The site on this bacterial ArsR family transcriptional regulator posed a problem of charge. Arginines lined its helices and strands, while the neighboring loops carried acidic side chains and only a few residues offered nonpolar surface. An antibody Fv had to fit this uneven pattern using its heavy chain (HC) and light chain (LC). All structures and binding effects described here were computed; none was measured.

Target sequence: MARAGTSRTFTDTSEDARLAHAKQAPPSTETPPKPAHDLCEVEGFHPEAIARALSDLPDPNEAQRVADLFALLADPSRVRILHALAREELCVCDVAAVTGLSVSAVSHQLRLLRRAGAVAYRKEGRMAYYRLVDTRLAQLLQEVVQDAR

Starting Fv: VH: DVQLQESGPSLVKPSQTLSLTCSVTGDSVTSGYWSWIRKFPGNRLEYMGYVNKRGSAYYNPSLKSRISITRDTSKNQYYLDLNSVTTEDTATYYCANEDMLYWGQGTLVTVSA VL: DIVLTQSPATLSVTPGNSVSLSCRASQSDDLTVHWYQQKSHESPRLLIKATSILLSGIPSRFSGSGSGTDFTLSINSVETEDFGMYFCQQNNSSPYTFGGGTKLEIK

The predicted pose of the binder on its target:
């Protein structure tokens, strides 16, 4: 079941620097043929549309953080592992049984997920029980899995 | 937005049970893990435990004989009970969600005769 | 138990200068740490998770690094709003533990 929606909005772009670069002519340097250079012959930009697009454009660091989040879901085995851990606290062997993966493959994925801050574990005797702890990832996963069904 | 708010007594006598409530809005107590943390005088923080999605709890071993964390899904609340308190249990108590991104405002509980 | 030792206990700094806060773990277990800020009369605020992942809404002057047993929170050009307590925390191994804190104060 999807968690109550939370959302992030990034609005710290510098629009003055972007607008200062909007009026650039293509560079001209060489003597060889130039048929492709006429691709940018539109002399006008659409300043109001550009300003609206820039108003909440993610900066490169914000865009990278979004890309890193989705990279966690860019592996079918990892999606299945994360989904199982979203439902239950499971040890490595339980995850392997649920997903049909080898213990070593599951261990590798859990290490990657832990380093990304997506999962945590608790030890009970010699067993480590993993759980999904990233609230934002859990909400995203639930939505995208639902859409895929 | 998820919001958490602690409530309960600010003064508890030694040997009694300290009982606190965390009220959760913007999310369900059944969809995540919900934690209790305390801060002692002198700025030392202690993770006390959590309740999981099925209502089972994990406790810090140092507290295991005295602590209970439970929930009421119909009220969207979860609870801390700490038995047999002493003056050493005087602290500010916080509730927090599973990745400790959202915290309650904290409630100071003083244990004093 | 994994003990997290933070140093220094108190760090006095003039605004505009850069600082680094240390968190050392008693053992390595492929550990990551989380960093929290707590100002007077406020709840802790998560700044950095998993050693180096800066949370949304946290100024870019904050960064985290480290591996093994040694972890660092860095603040580039400290601002007056940055003064307060800083805690590292681990939830890799039970029981989950916090460091003893570093108080960042105006010089």
């Amino acid at each position: 079941m999807a968690r109550a929606g939370t959302s992030r909005t990034f609005t710290d772009t510098s629009e003055d620097a972007r607008l200062a670069h909007a009026k650039q002519a293509p560079p001209s340097t060489e003597t060889p043929p130039k048929p492709a250079h006429d691709l940018c012959e539109v002399e006008g930009f659409h300043p109001e549309a550009i300003a609206r697009a820039l108003s909440d454009l993610p900066d490169p660091n914000e865009a990278q953080r979004v890309a890193d989040l989705f990279a966690l879901l860019a592996d079918p085995s990892r999606v299945r592992i994360l989904h199982a851990l979203a439902r239950e606290e499971l040890c490595v062997c339980d995850v392997a049984a649920v997903t049909g993966l080898s213990v070593s493959a599951v261990s590798h994925q859990l290490r990657l997920l832990r380093r990304a801050g997506a999962v945590a574990y608790r030890k009970e005797g010699r067993m480590a029980y993993y759980r999904l702890v990233d609230t934002r990832l859990a909400q995203l996963l639930q939505e995208v899995v639902q859409d895929a069904r | 937005d998820v919001q958490l708010q602690e409530s309960g007594p600010s003064l508890v006598k030694p040997s009694q049970t300290l009982s606190l409530t965390c009220s959760v809005t913007g999310d369900s107590v059944t969809s995540g893990y919900w934690s209790w943390i305390r801060k002692f005088p002198g700025n030392r923080l202690e993770y006390m435990g959590y309740v999981n999605k099925r209502g089972s709890a994990y406790y810090n071993p140092s507290l295991k004989s005295r602590i209970s964390i439970t929930r009421d899904t119909s009220k969207n609340q979860y609870y801390l009970d700490l038995n047999s308190v002493t003056t050493e249990d005087t602290a500010t108590y916080y509730c927090a969600n599973e990745d400790m991104l959202y915290w309650g405002q904290g409630t100071l509980v003083t244990v004093s005769a | 138990d994994i003990v997290l030792t933070q140093s220094p206990a108190t760090l006095s700094v003039t605004p505009g200068n850069s600082v680094s806060l240390s968190c050392r773990a008693s053992q390595s277990d492929d550990l990551t740490v989380h960093w929290y800020q707590q100002k007077s009369h406020e709840s802790p605020r998560l700044l950095i998770k998993a050693t180096s992942i800066l949370l949304s809404g946290i100024p870019s002057r904050f960064s985290g690094s480290g591996s093994g047993t040694d972890f660092t929170l860095s603040i580039n050009s400290v601002e007056t709003e940055d003064f307060g307590m800083y805690f590292c925390q681990q939830n890799n191994s039970s029981p989950y533990t916090f460091g003893g804190g570093t108080k960042l104060e105006i010089k």

Residues were numbered sequentially along each chain, rather than by an antibody convention. In the starting model, HC CDR-H1 and CDR-H2 lay near target E88, E89, R122 and R131, and CDR-H3 met target V133 to R136. The LC faced the helix bearing target R111, R114 and R115 and the strand around target Y121. Each variant was built on, and compared with, the best design up to that point, called the parent sequence.

The interaction between the target and the HC Y33K + LC S56W variant was predicted to suffer greatly. HC Y33, in CDR-H1, had rested against target E89 and R131, whereas LC S56, in CDR-L2, had no consistent partner. The variant could not be placed reliably on the target, so its contacts were unknown. A lysine close to target R131 may have been repelled, but the tryptophan could not be excluded as the cause. Neither mutation was kept.

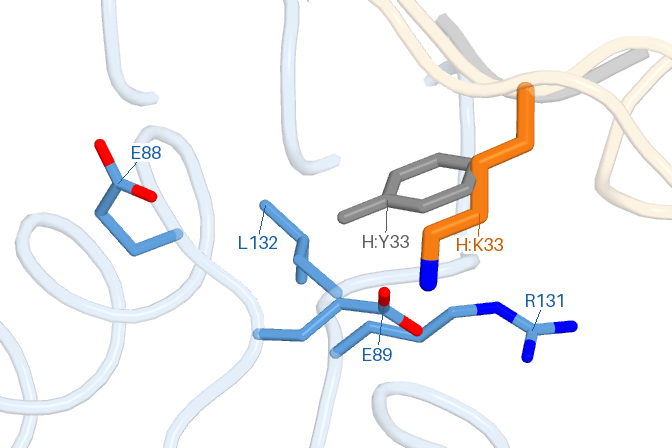
HC Y33K overlaid on the parent's pose near target E88, E89, R131 and L132, with the old side chain in gray, the new one in orange and target residues in blue. Here and below, any dashes link polar atoms that lie close in one sampled model; some don't hold up in repeat predictions, and the text doesn't count them.

With HC Y33I alone, predicted binding improved. Isoleucine gave up the tyrosine's contact with target E89 and only grazed target R131 and L132, while HC E98 in CDR-H3 gained a salt bridge to target R131. The smaller side chain may have left room for that charge pair to form. This variant became the parent sequence.

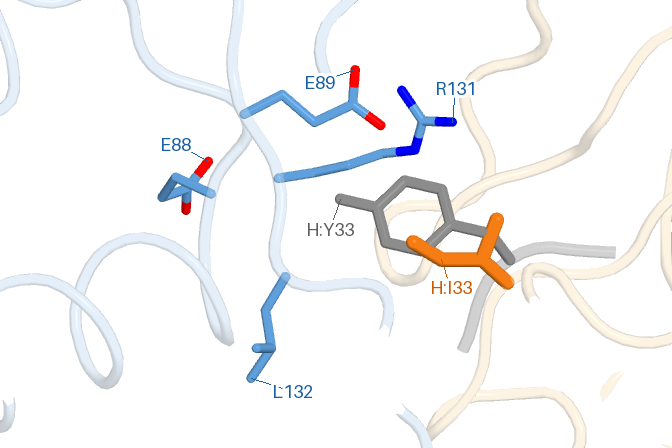
HC Y33I with target E88, E89, R131 and L132.

When HC K53S + HC R54S + LC I53T was introduced, predicted binding was severely weakened. In CDR-H2, HC K53 had hydrogen-bonded to the backbone of target A86, and HC R54 had formed a salt bridge with target E88 despite the nearby target R87. LC I53, in CDR-L2, had touched target A116. No dependable model of the complex emerged. Short, neutral serines probably could not replace the long basic side chains, although the LC mutation may also have contributed. The set was discarded.

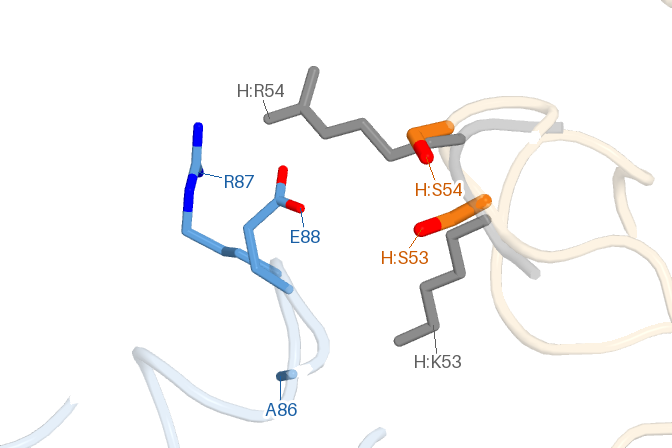
HC K53S + HC R54S with target A86, R87 and E88.

Against the parent sequence, HC D99G + LC S93R likely lost on predicted binding by a wide margin. HC D99, in CDR-H3, sat near the like charge of target D134 but hydrogen-bonded to both the backbone and the side chain of target T135. LC S93, in CDR-L3, had brushed target Y121 and K123. The variant's position on the target was unresolved. Glycine removed the bonding side chain and arginine put positive charge near a target lysine, so either could have been responsible. Both were dropped.

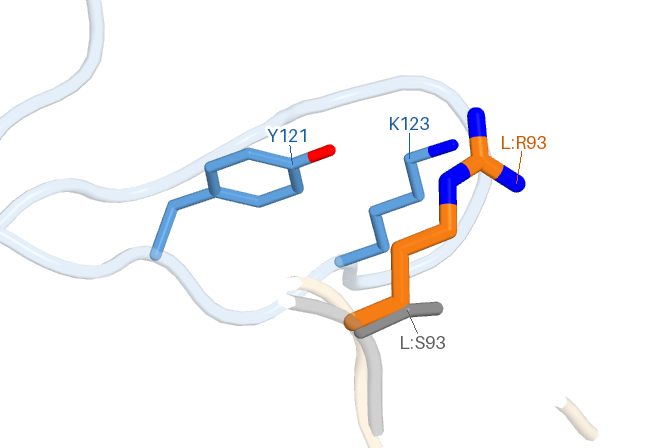
LC S93R overlaid on the parent's pose near target Y121 and K123.

The modelled interaction between the target and the HC Y102H + LC S93E variant benefited. HC Y102, in CDR-H3, had only marginal contact with target T135 in this parent, and histidine had no steady partner. LC E93, by contrast, lay against target Y121 and K123, which serine had scarcely reached. As the Fv shifted, LC S94 gained a hydrogen bond to target R131 and HC N97 lost one to target T135. An acid beside target K123 was a plausible source of the gain, though it was not tested alone. Both mutations were carried forward.

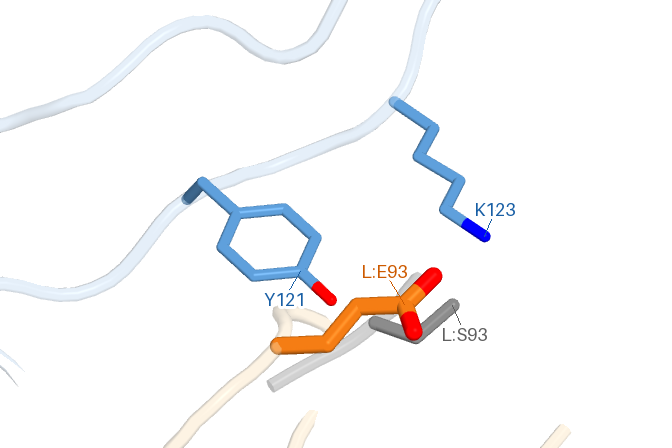
LC S93E with target Y121 and K123.

In the case of HC Y58T, predicted binding suffered heavily. This CDR-H2 tyrosine had both leaned on target R122 and hydrogen-bonded to it, and with threonine there was no trustworthy binding arrangement. Threonine has a hydroxyl but lacks the reach and the flat ring that can support an arginine side chain, which may explain the loss. Tyrosine was retained.

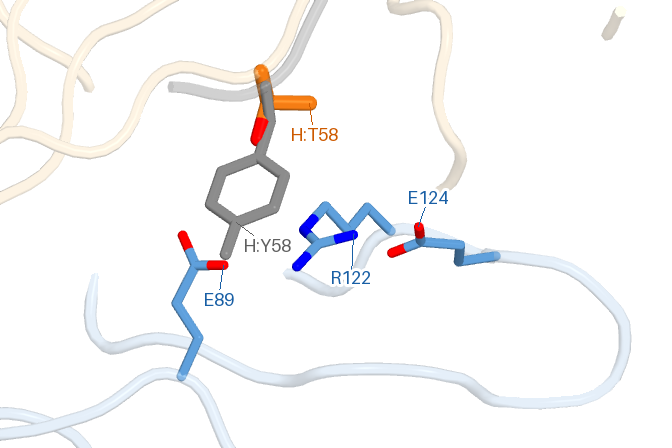
HC Y58T with target E89, R122 and E124.

When HC I33F was introduced, computed binding was greatly weakened. Isoleucine in this parent sat against target R131, and phenylalanine reached both R131 and target E89. The Fv moved, however. LC D29 gained a salt bridge to target K123, but hydrogen bonds were lost between HC Y50 and target R131 and between HC Y58 and target R122. Together with the earlier tyrosine result, this suggested that an aromatic ring fitted here less well than a compact aliphatic group. Isoleucine stayed.

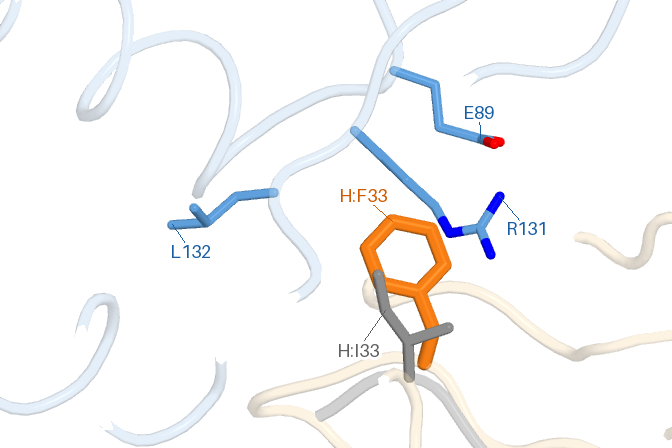
HC I33F with target E89, R131 and L132.

Relative to the parent sequence, LC D30N + LC K49R was predicted to be much the weaker binder. LC D30, in CDR-L1, had formed salt bridges with target R111, R114 and R115. The framework residue LC K49 had paired with target D134 and touched target G117. The variant yielded no credible placement. Neutralizing the aspartate beside an arginine cluster seemed the likelier cause, since the other mutation preserved charge, but the bulkier arginine was not tested separately. The pair was rejected.

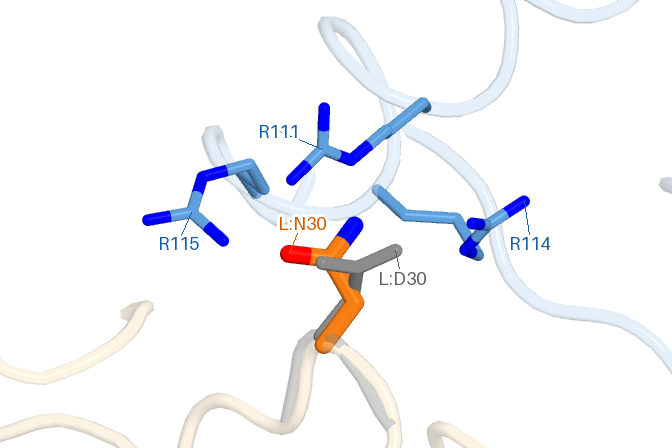
LC D30N overlaid on the parent's pose near target R111, R114 and R115.

The interaction between the target and the HC Y58F + HC E98L + LC L55V variant was expected to suffer markedly. HC F58 contacted target R122 and E89 but lacked the tyrosine's hydrogen bond to R122. HC L98 lay against target R131 without the glutamate's salt bridge or its contact with target V133. In CDR-L2, LC V55 lost the leucine's faint contact with target R65. The Fv shifted, and HC Y50 also lost its hydrogen bond to target R131. Nonpolar contact apparently could not replace polar pairing with these arginines, though no single mutation was isolated. None was kept.

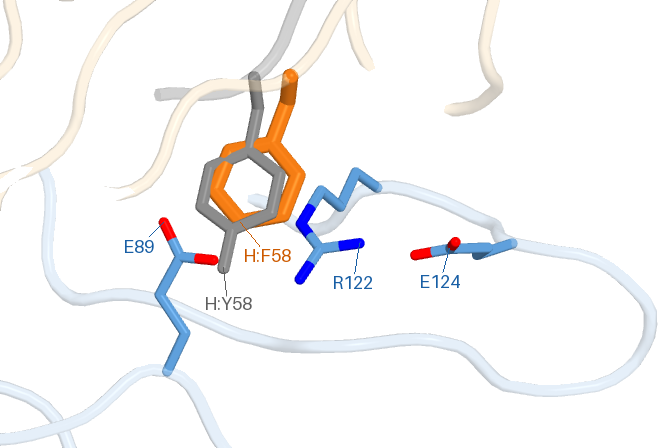
HC Y58F with target E89, R122 and E124.

For HC E98Y + HC D99Q + HC L101I, predicted binding fell steeply. In the parent's CDR-H3, HC E98 had engaged target R131 and V133, HC D99 had bonded to target T135, and HC L101 had rested on target R136. No reliable complex was obtained. Removing both acids while changing the loop's shape may have disrupted its fit, and any relief of repulsion from target D134 was evidently insufficient. The parent sequence was unchanged.

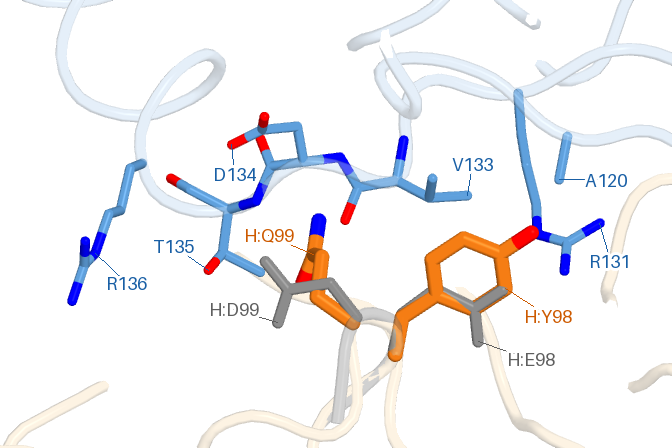
HC E98Y + HC D99Q overlaid on the parent's pose near target A120, R131, V133, D134, T135 and R136.

When LC T32L + LC N92S + LC S94H was introduced, modelled binding was weakened. In CDR-L1, LC L32 extended the threonine's contact with target R115 to include R114. In CDR-L3, LC N92 and LC S94 had both made backbone-to-backbone hydrogen bonds with target Y121, and these disappeared as the Fv shifted. LC S92 only skimmed target R114 and Y121, while LC H94 still touched target R122 but lost the serine's hydrogen bond to target R131. Poorer pairing with the target strand may have outweighed the leucine's added contact. The mutations were not retained.

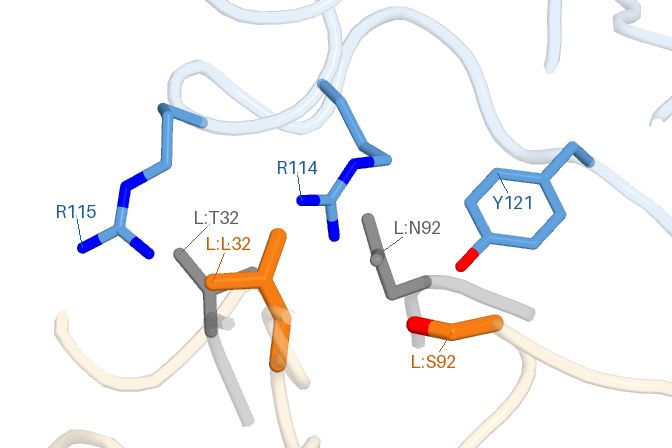
LC T32L + LC N92S with target R114, R115 and Y121.

Against the parent sequence, HC I33F + LC S56D + LC S94T likely lost by a large margin in predicted binding. LC D56 formed salt bridges with target R65, which serine had only grazed, and with target R136. LC T94 stayed against target R122 but exchanged the serine's hydrogen bonds to target Y121 and R131 for one to the backbone of target K123. HC F33 again spanned target E89 and R131, and in the shifted complex HC E98 lost its salt bridge to R131. Because HC I33F had been unfavorable alone, the merit of the LC mutations remained uncertain. All were discarded.

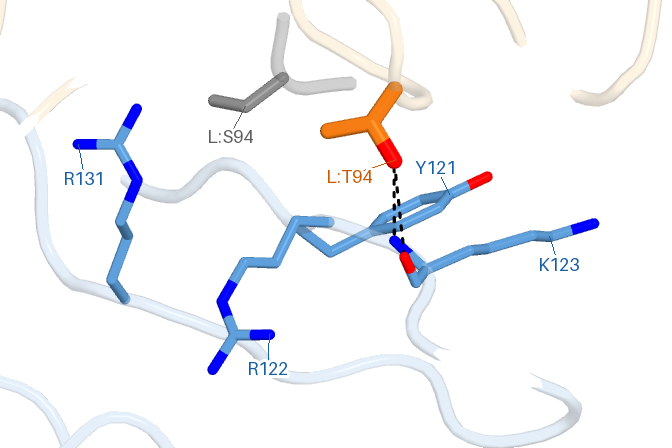
LC S94T with target Y121, R122, K123 and R131.

The predicted interaction between the target and the LC E93D variant was essentially unaffected. Aspartate lay against target Y121 and K123, as glutamate had. LC N92 lost its backbone hydrogen bond to target Y121 but gained contact with target R114, and LC D30 settled against target R115. The position thus appeared to accept an acid of either length. Glutamate was kept.

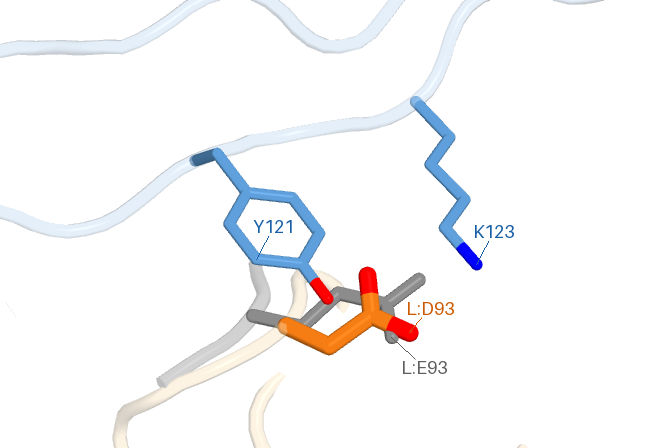
LC E93D with target Y121 and K123.

With HC Y58W + HC H102Y + LC N91G, computed binding improved. HC W58 lay against target R122 without the tyrosine's hydrogen bond, so that bond was not indispensable; the broader ring may have compensated. The restored HC Y102 hydrogen-bonded to target R136, where histidine had lacked a partner. In CDR-L3, LC G91 remained in light contact with target V119 and A120 but no longer reached target G117. The Fv shifted, HC N97 regained its hydrogen bond to target T135, and HC Y50 lost its bond to target R131. The gain could not be assigned to one mutation, and all three entered the parent sequence.

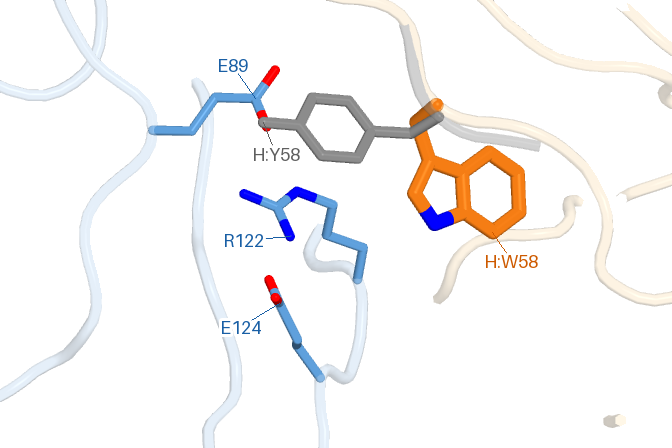
HC Y58W with target E89, R122 and E124.

When HC E98R + HC Y102I + LC I53T was introduced, predicted binding was sharply weakened. HC R98 hydrogen-bonded to the backbone of target L132 and touched target V133 and T135, but the salt bridge to target R131 was gone. HC I102 lost the tyrosine's hydrogen bond to target R136, while LC T53 contacted target R65 as isoleucine had. Charge reversal beside target R131 was the most plausible explanation, since an earlier parent had tolerated having no contact at HC position 102. The set was rejected.

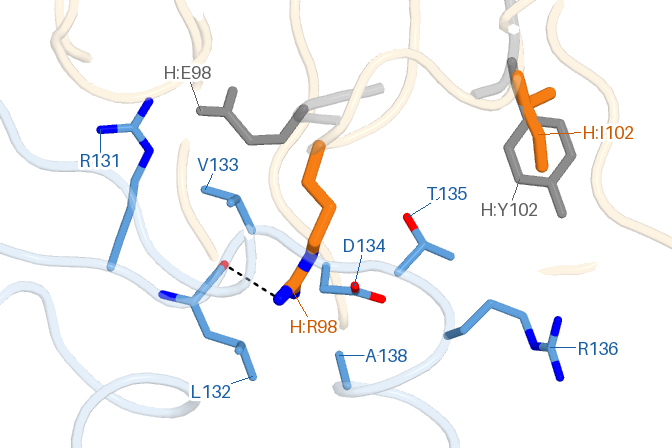
HC E98R + HC Y102I with target R131, L132, V133, D134, T135, R136 and A138.

Against the parent sequence, HC D27Y likely tied on predicted binding. The CDR-H1 aspartate had no regular target contact, and tyrosine reached target Q139. Elsewhere, HC K53 lost its hydrogen bond to target A86, and LC D30 lay less closely against target R115. These changes may have offset one another, and the mutation was not adopted.

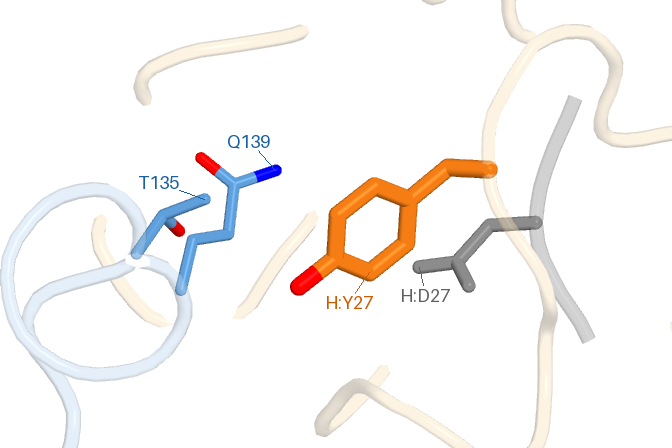
HC D27Y with target T135 and Q139.

The best design overall therefore differed from the start by HC Y33I + HC Y58W + LC N91G + LC S93E, with HC position 102 back at its original tyrosine. It was predicted to bind far better than the starting Fv, and its interface was modelled with confidence.

Final Fv: VH: DVQLQESGPSLVKPSQTLSLTCSVTGDSVTSGIWSWIRKFPGNRLEYMGYVNKRGSAWYNPSLKSRISITRDTSKNQYYLDLNSVTTEDTATYYCANEDMLYWGQGTLVTVSA VL: DIVLTQSPATLSVTPGNSVSLSCRASQSDDLTVHWYQQKSHESPRLLIKATSILLSGIPSRFSGSGSGTDFTLSINSVETEDFGMYFCQQGNESPYTFGGGTKLEIK

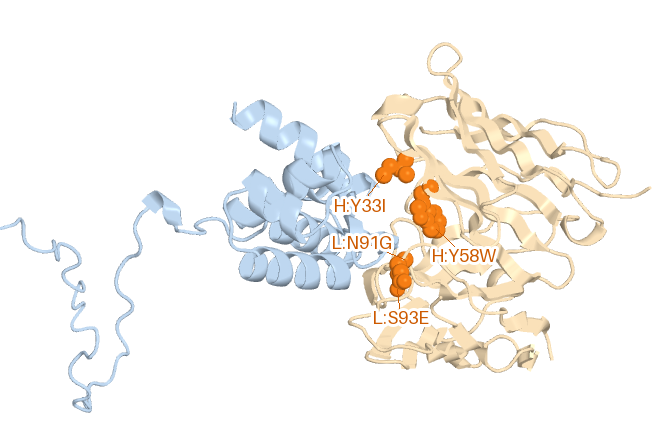
The whole final complex, with the target in pale blue, the Fv in pale orange and the side chains that differ from the start as orange spheres.

The predictions favored a binder that met this target's basic residues with well-placed acids: LC D30 at target R111, R114 and R115, HC E98 at target R131, and LC E93, or an aspartate there, beside target K123. The acidic loops were matched by bases, with HC R54 at target E88 and LC K49 at target D134. Hydrogen bonds completed the interface, from HC Y50 and N52 to target E89, HC N97 and D99 to target T135, HC Y102 to target R136, and the backbone of LC N92 and S94 to target Y121. Much of this pattern rested on modelled contacts and combined mutations rather than isolated tests.

Single mutations gave the clearest guidance on shape. The predictions favored a compact aliphatic side chain at HC position 33, next to target R131, and a large aromatic one at HC position 58, against target R122, where tyrosine or tryptophan appeared in every parent. They disfavored a ring at the former and a short side chain at the latter, along with variants that removed or reversed the paired charges or loosened CDR-L3 from the target strand. New contacts brought no predicted advantage when these central interactions were lost in exchange.